# Fitting a minibinder to a polyketide cyclase

The target is a polyketide cyclase from the Terrabacteria group, possibly one domain of a larger protein. Its binding site brings together a helix, strands and loops, with aromatic and aliphatic side chains among arginines.

Target sequence: MTSARRGEVTLHMDAPPQKIWEVLADVERMGEWSPECYRVRWLGGAGSPAKVGARFKGSNRWRWMRWSMTCEVMTADPGRELSWVTIRGGKPIVRWTYRLQPANGGTDVTESFEALRWPLDVRVAEDYLMRGRNEQRARAMRTTLERIRAAVESA

Starting minibinder, 72 residues: DEDMTKKDFKNFIALLEVFSKKVGKEEEYKPKIDKLKKAASMSPDEFKEALKKIDVQDLMDSLSELTDAIEQ

Backbone model:
Amino acid sequence: MTSARRGEVTLHMDAPPQKIWEVLADVERMGEWSPECYRVRWLGGAGSPAKVGARFKGSNRWRWMRWSMTCEVMTADPGRELSWVTIRGGKPIVRWTYRLQPANGGTDVTESFEALRWPLDVRVAEDYLMRGRNEQRARAMRTTLERIRAAVESA
Amino acid sequence: DEDMTKKDFKNFIALLEVFSKKVGKEEEYKPKIDKLKKAASMSPDEFKEALKKIDVQDLMDSLSELTDAIEQ
């Protein structure tokens, strides 16, 4: 098993935490930032901004593969934190967190993931279909933050 | 990098086949597995085009069905 079980990237942005959080909480815009996620749709009548308990479907691509995951918002604390879990077979598998910390007249934004479960189908897919995923995931996380930074700093 | 991708695809097919046998669904999955094997036997350019026609979501759902059965 070569998959990382956790990881994080931090990037400083010259923007107030609330402005950055509003971008993040509009999760249907994730396709503008993520090189991996190309579509997000709210489920069950939910909508932006993200609220605890709201679910959305994220659609992702890498190489020739495309897949979708149901996600549920776990924290939605304006200007401070946004998080969700990906759900598989009714169980949370990975927690994704954006944490915002005021710093140096702007904001330090940390994007992190943590594996909560590592079921066999995920392990097989990552080992055999998604080789190189650890490095690609790290690059995608940084790219996502860089694109968000560009958007919030060019206001 | 395409050679690595084809190798990984072949290994995935082999595991999918092993899983189907383990849960008693070999005949159910044989047509899907045979189709994947045919794609994997193609030239690099033909393989890339065949990959575009593969329903990856369906493939992942099949993997999940089999692995859920194994883990239950």
């Amino acid at each position: 098993m070569t998959s990382a079980r956790r990881g994080e990237v931090t990037l400083h942005m010259d923007a107030p935490p609330q402005k950055i959080w509003e971008v993040l909480a509009d999760v249907e815009r994730m396709g503008e930032w993520s090189p991996e996620c190309y579509r997000v749709r709210w489920l069950g009548g939910a909508g932006s901004p993200a609220k605890v308990g709201a679910r959305f479907k994220g659609s992702n691509r890498w190489r020739w593969m495309r897949w979708s995951m149901t996600c549920e918002v776990m924290t939605a604390d304006p200007g401070r934190e946004l998080s969700w879990v990906t759900i598989r077979g009714g169980k949370p598998i990975v927690r994704w967190t954006y944490r915002l910390q005021p710093a140096n007249g702007g904001t330090d934004v940390t994007e992190s993931f943590e594996a909560l479960r590592w079921p066999l189908d995920v392990r097989v897919a990552e080992d055999y279909l998604m080789r190189g995923r650890n490095e690609q995931r790290a690059r995608a996380m940084r790219t996502t933050l860089e694109r968000i930074r560009a958007a919030v700093e060019s206001a | 990098d395409e050679d690595m991708t084809k190798k990984d695809f072949k290994n995935f097919i082999a595991l999918l086949e092993v899983f189907s046998k383990k849960v008693g669904k070999e005949e159910e999955y044989k047509p899907k597995i045979d189709k994947l094997k045919k794609a994997a036997s193609m030239s690099p350019d033909e393989f890339k085009e065949a990959l575009k026609k593969i329903d990856v979501q369906d493939l992942m759902d099949s993997l999940s069905e089999l692995t859920d059965a194994i883990e239950q």

The site includes target residues R63 to S68, R88, and the largely helical stretch from P119 to R131. The binder meets them mainly with helices 1 and 4. Each round mutates the parent, meaning the best binder so far. All structures and binding effects here are computed, not measured.

## The core between helices 1 and 4

Binder F12 rests against target V124 and L129, while Q57 hydrogen-bonds to the backbone of target S68. What does F12W/Q57D do?

It brings a large predicted gain and becomes the parent. W12 touches target W64, M65 and L129, while D57 keeps the backbone bond and adds target W67. Binder D8 also gains a salt bridge to target R63. The larger ring may span the site better, but neither mutation can be credited alone.

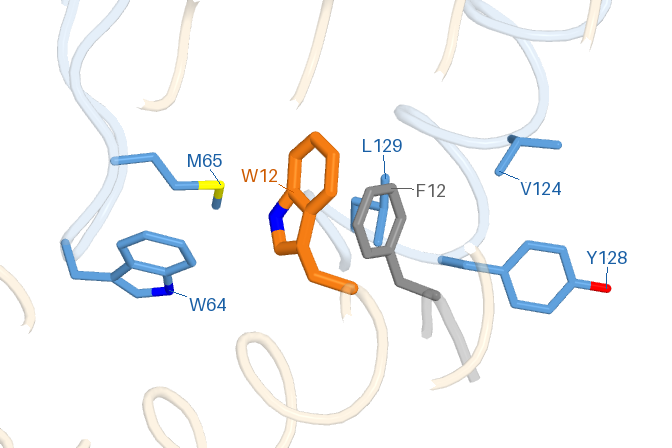
F12W, with the old side chain in gray, the new one in orange, and target W64, M65, V124, Y128 and L129 in blue. Throughout, dashed lines are the polar contacts of just the one model drawn; the text follows the consensus of the predictions, so the two can differ.

In this parent, binder M60 lies against target W67. How does M60T fare?

The modelled interaction gets much weaker, and the binder cannot be placed reliably. Threonine is probably too short and polar to fill methionine's space.

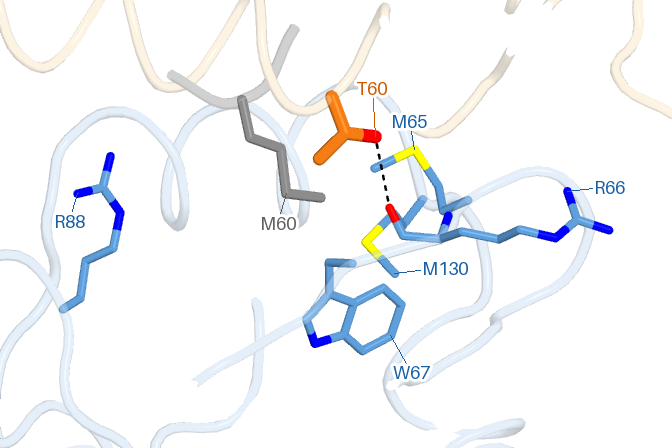
M60T with target M65, R66, W67, R88 and M130.

What if the same methionine beside target W67 becomes aromatic, through M60F?

This is a predicted gain, and it is carried forward. F60 keeps target W67 and reaches M130, while binder V56 picks up target R66. Taken with the threonine result, this suggests that the position rewards nonpolar bulk.

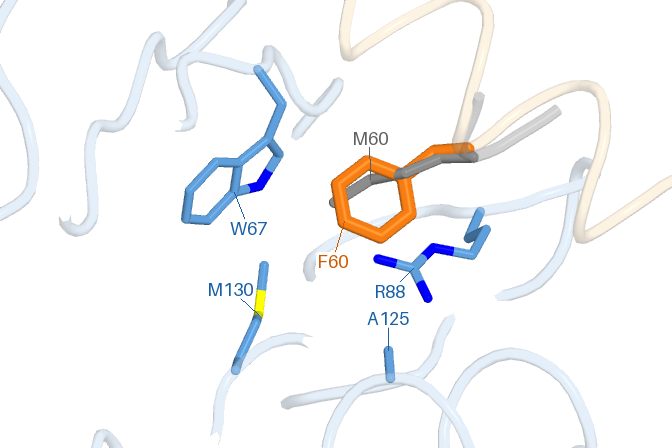
M60F with target W67, R88, A125 and M130.

Binder L63 contacts target D121 and V124. What follows from L63M?

A predicted loss follows, so leucine stays. The methionine touches target V124 and L129, and binder L15 trades target V124 for Y128. Leucine's branched shape may fit the target helix better than a flexible chain.

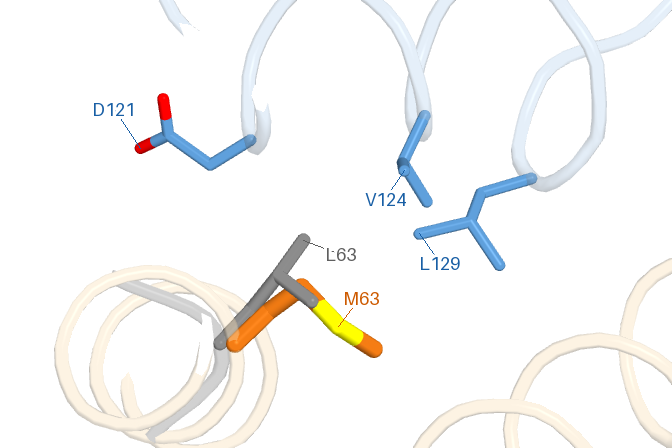
L63M with target D121, V124 and L129.

## Helix 1 and the target's loops

Binder F9 sits against target W64. What happens with F9W?

The modelled interaction weakens. W9 still touches only target W64, so its extra bulk may be awkward to accommodate while reaching nothing new.

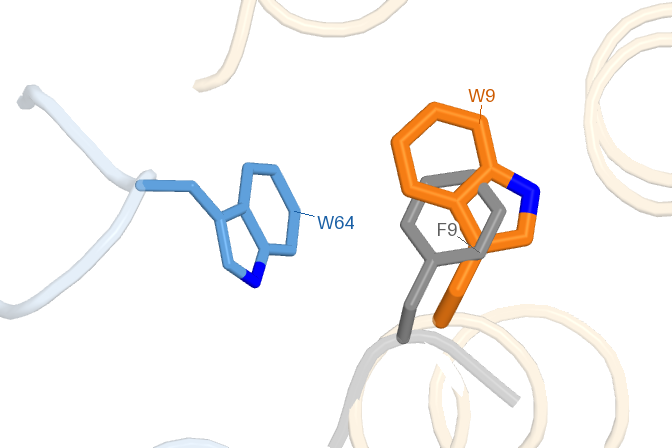
F9W beside target W64.

Binder D8 forms salt bridges with target R63 and R131. How does the interface respond to D8K?

The predicted loss is large, and no dependable arrangement of the complex emerges. Lysine puts a positive charge where the arginines had a negative partner, probably turning attraction into repulsion.

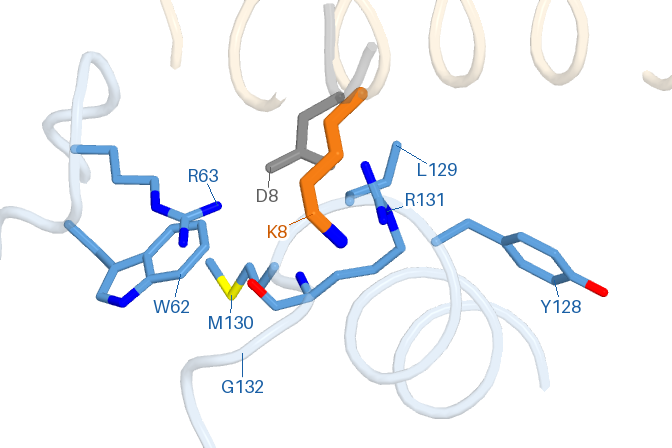
D8K laid onto the parent's pose, with target residues including R63, Y128 and R131.

Binder D8 pairs with those arginines, F9 touches target W64, and E71 touches target L120. What comes of D8T/F9L/E71Y?

The combination gives a predicted loss. T8 lies against target W64 and M65, without the salt bridges. L9 and Y71 keep their predecessors' partners, but binder I70 loses target L120. The missing charge at position 8 is a plausible cause, though the mutations cannot be separated.

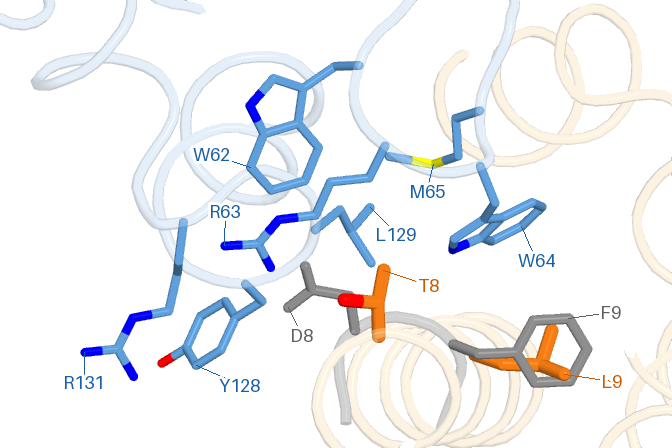
D8T and F9L with target residues including R63, W64, M65 and R131.

## Along helix 4

Binder D57 touches target W67 and hydrogen-bonds to the backbone of S68. Where does D57H lead?

It leads to a much weaker modelled interaction. Histidine keeps W67 but lacks the backbone bond, while binder I54 and F60 lose target W64 and M130, respectively. Binder S64 gains a hydrogen bond to target R88, apparently too little compensation. The backbone bond may help seat this end of the helix.

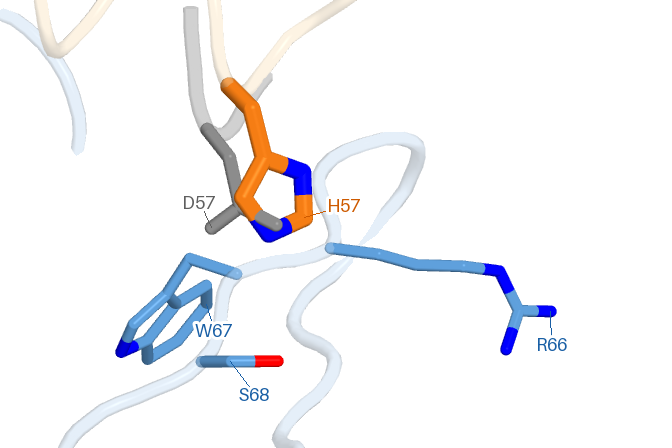
D57H with target R66, W67 and S68.

Binder T67 nestles against target L120 and D121. What is the effect of T67I?

A large predicted loss results. Isoleucine keeps the same partners, and binder D61 even gains a salt bridge to target R88, but binder F19 and I70 lose target V124 and L120, respectively. The added bulk may disturb neighbouring packing.

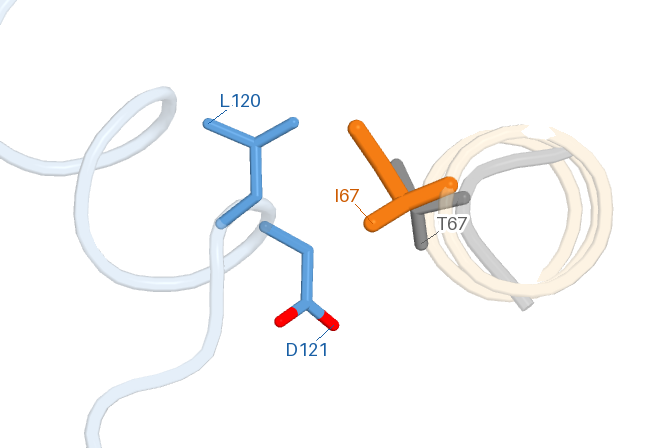
T67I with target L120 and D121.

And what if T67Y replaces that threonine beside target L120 and D121?

Again the modelled interaction gets much weaker. Tyrosine adds target P119, but the same F19 and I70 contacts disappear, along with binder S64's hydrogen bond to target D121. Both replacements suggest that a small residue fits better here.

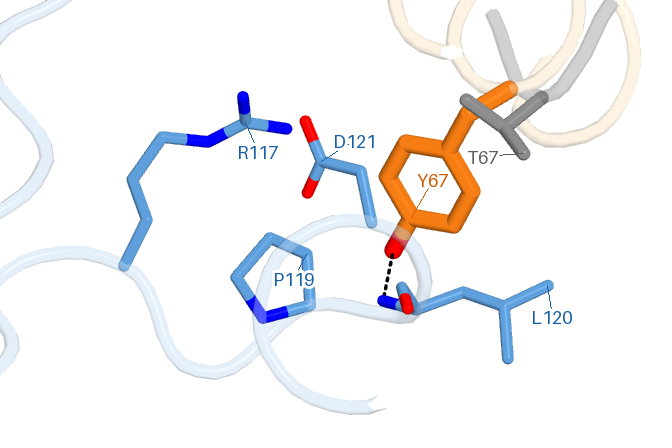
T67Y with target R117, P119, L120 and D121.

## The middle of helix 1

Binder D8 pairs with target R63 and R131, N11 hydrogen-bonds to the backbone of target Y128, and L51 in helix 3 touches target W64. How does D8W/N11I/L51E turn out?

The predicted loss is large, and the binder's placement becomes uncertain. The mutations remove polar partners and put a charge at a nonpolar contact, and any of these could be responsible.

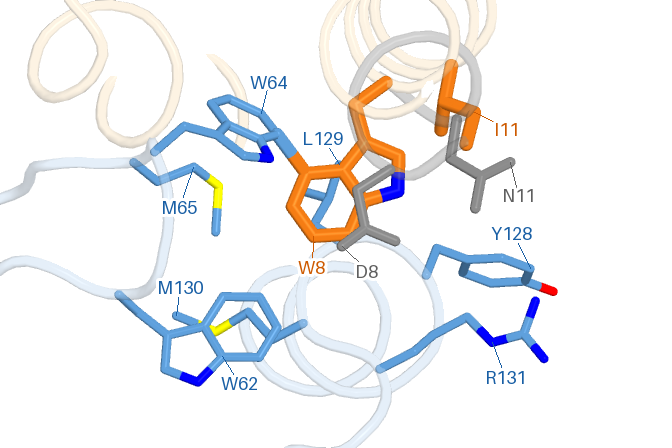
D8W and N11I with target residues including W64, Y128 and R131.

Binder W12 spans target W64, M65 and L129. What does W12K do?

Modelled binding becomes far weaker, with no trustworthy structure for the complex. A charged lysine is probably a poor substitute for a broad ring among nonpolar neighbours.

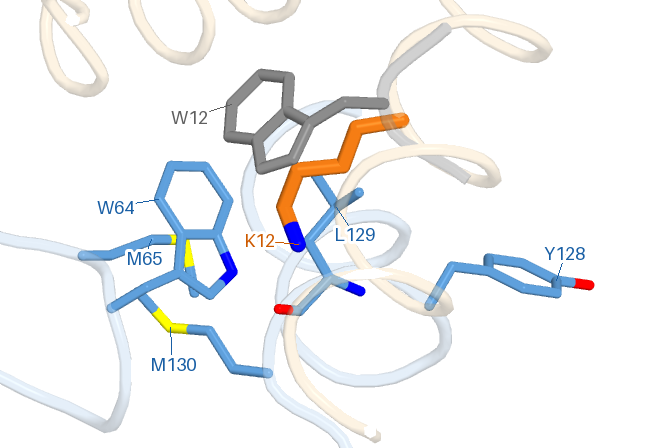
W12K laid onto the parent's pose, with target W64, M65, Y128, L129 and M130.

W12M offers those same target residues a flexible, nonpolar chain. How does it compare with the parent?

It too gives a large predicted loss. Methionine reaches only target L129, and binder I54 loses target W64. Being nonpolar seems insufficient without the ring's breadth.

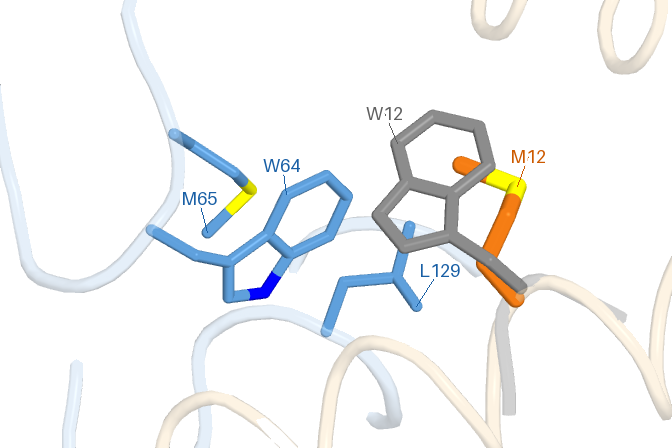
W12M with target W64, M65 and L129.

What about W12L, which puts a branched chain where tryptophan meets target W64, M65 and L129?

The modelled interaction weakens sharply, and the binder has no reliable position. Leucine probably cannot cover the surface that tryptophan does.

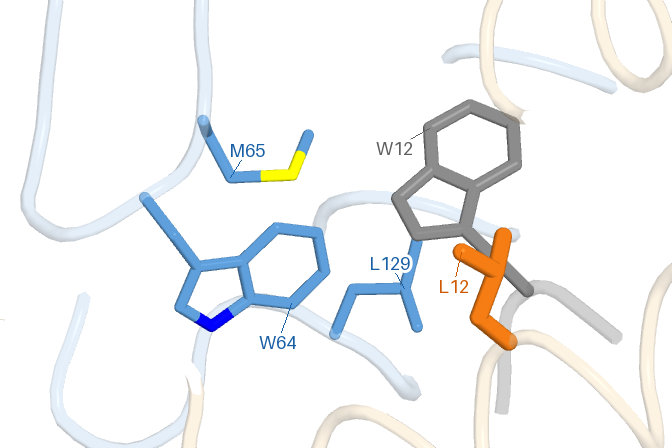
W12L with target W64, M65 and L129.

Binder L15 touches target V124 and L129, and T67 touches target L120 and D121. What does L15V/T67I produce?

It produces a predicted loss. V15 retains only target V124, I67 keeps threonine's partners, and binder I70 and E71 lose target L120. The loss is milder than with T67I alone, so valine is not clearly harmful; the contacts do not explain the difference.

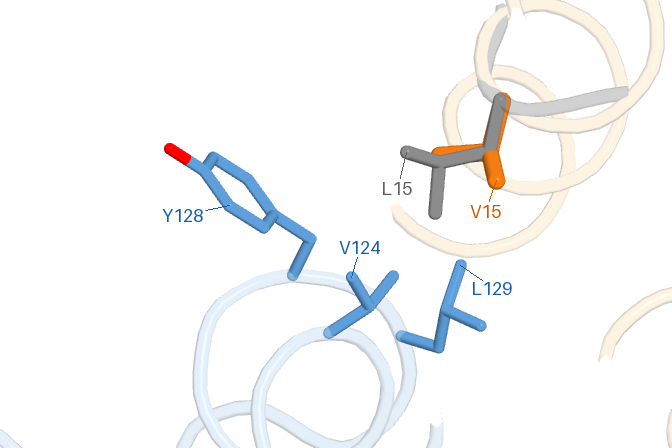
L15V with target V124, Y128 and L129.

## Around target R63, W64 and R131

Binder M4 touches target R63, T5 touches target W64, and N11 bonds to the backbone of target Y128. What happens with M4E/T5A/N11Y?

The modelled interaction gets stronger, making this the new parent. E4 forms salt bridges with target R63 and R131, A5 stays on target W64, and Y11 lies against target Y128 and R131. Binder D8 now touches and hydrogen-bonds to target W64, while binder W12 loses that neighbour. Charge pairing and aromatic packing may both help, but their shares are unknown.

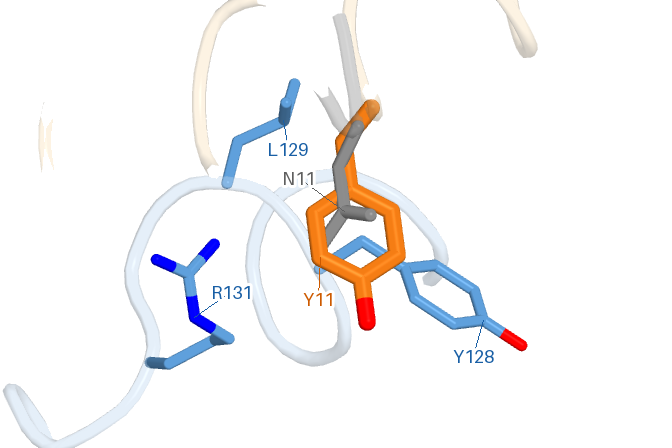
N11Y with target Y128, L129 and R131.

Binder F9 still rests on target W64. How does F9V change things?

It yields a predicted gain and is kept. Valine maintains the W64 contact, and binder L15 adds target Y128. Given the earlier loss with tryptophan, a compact side chain may let this helix settle more comfortably.

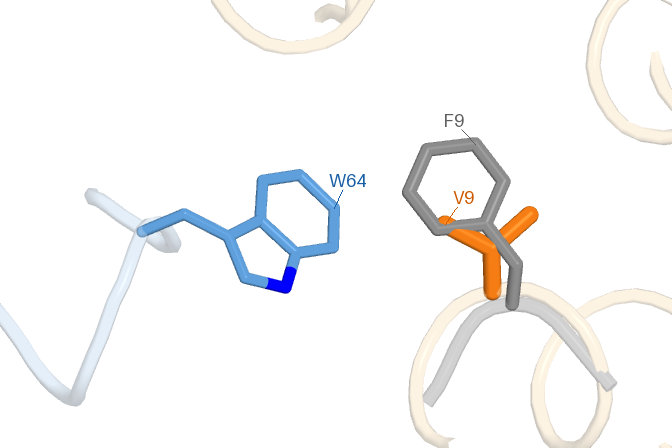
F9V beside target W64.

Binder D8 now combines salt bridges to target R63 and R131 with packing and a hydrogen bond to W64. What does D8H do?

The predicted loss is large. Histidine touches target W62, R63 and W64 and keeps the hydrogen bond, but forms no salt bridge. Binder E4 also loses its bridge to target R131. As with the other replacements of D8, losing the negative charge is a likely cause.

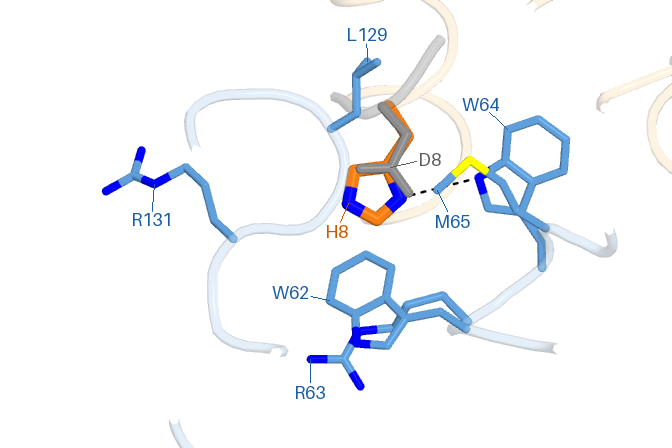
D8H with target residues including W62, R63, W64 and R131.

## The interface as a whole

The best design is the parent produced by F9V. It carries M4E/T5A/F9V/N11Y/F12W/Q57D/M60F and shows a large predicted gain over the start, with a confidently modelled interface.

Final sequence: DEDEAKKDVKYWIALLEVFSKKVGKEEEYKPKIDKLKKAASMSPDEFKEALKKIDVDDLFDSLSELTDAIEQ

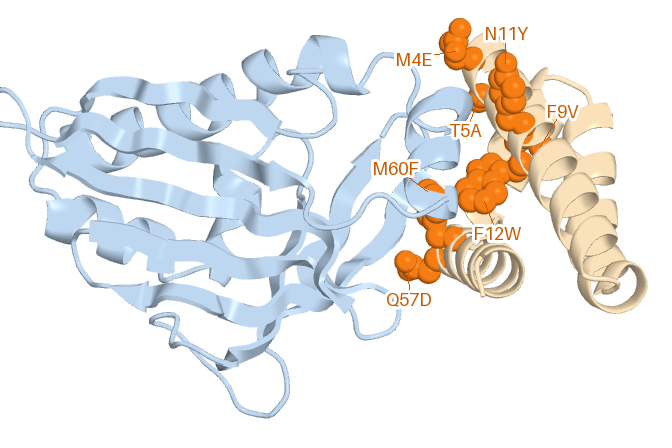
The final complex, with the target in pale blue, the binder in pale orange, and side chains that differ from the start as orange spheres.

On binder helix 1, the predictions favor aspartate at position 8, facing target R63 and R131, and tryptophan at 12, against target M65 and L129. A compact valine at 9 suits target W64. Binder E4, A5 and Y11 are supported only as a group.

On helix 4, they favor aspartate over histidine at 57, bonded to the backbone of target S68, and phenylalanine at 60, against target W67 and M130. Leucine at 63 and a small threonine at 67 suit the target helix.

They argue against removing the charge at binder position 8, shrinking 12 or 60, and enlarging 9 or 67. In these models, the target wants broad aromatic rings in the core, acidic partners for R63 and R131, and compact side chains beside W64 and L120.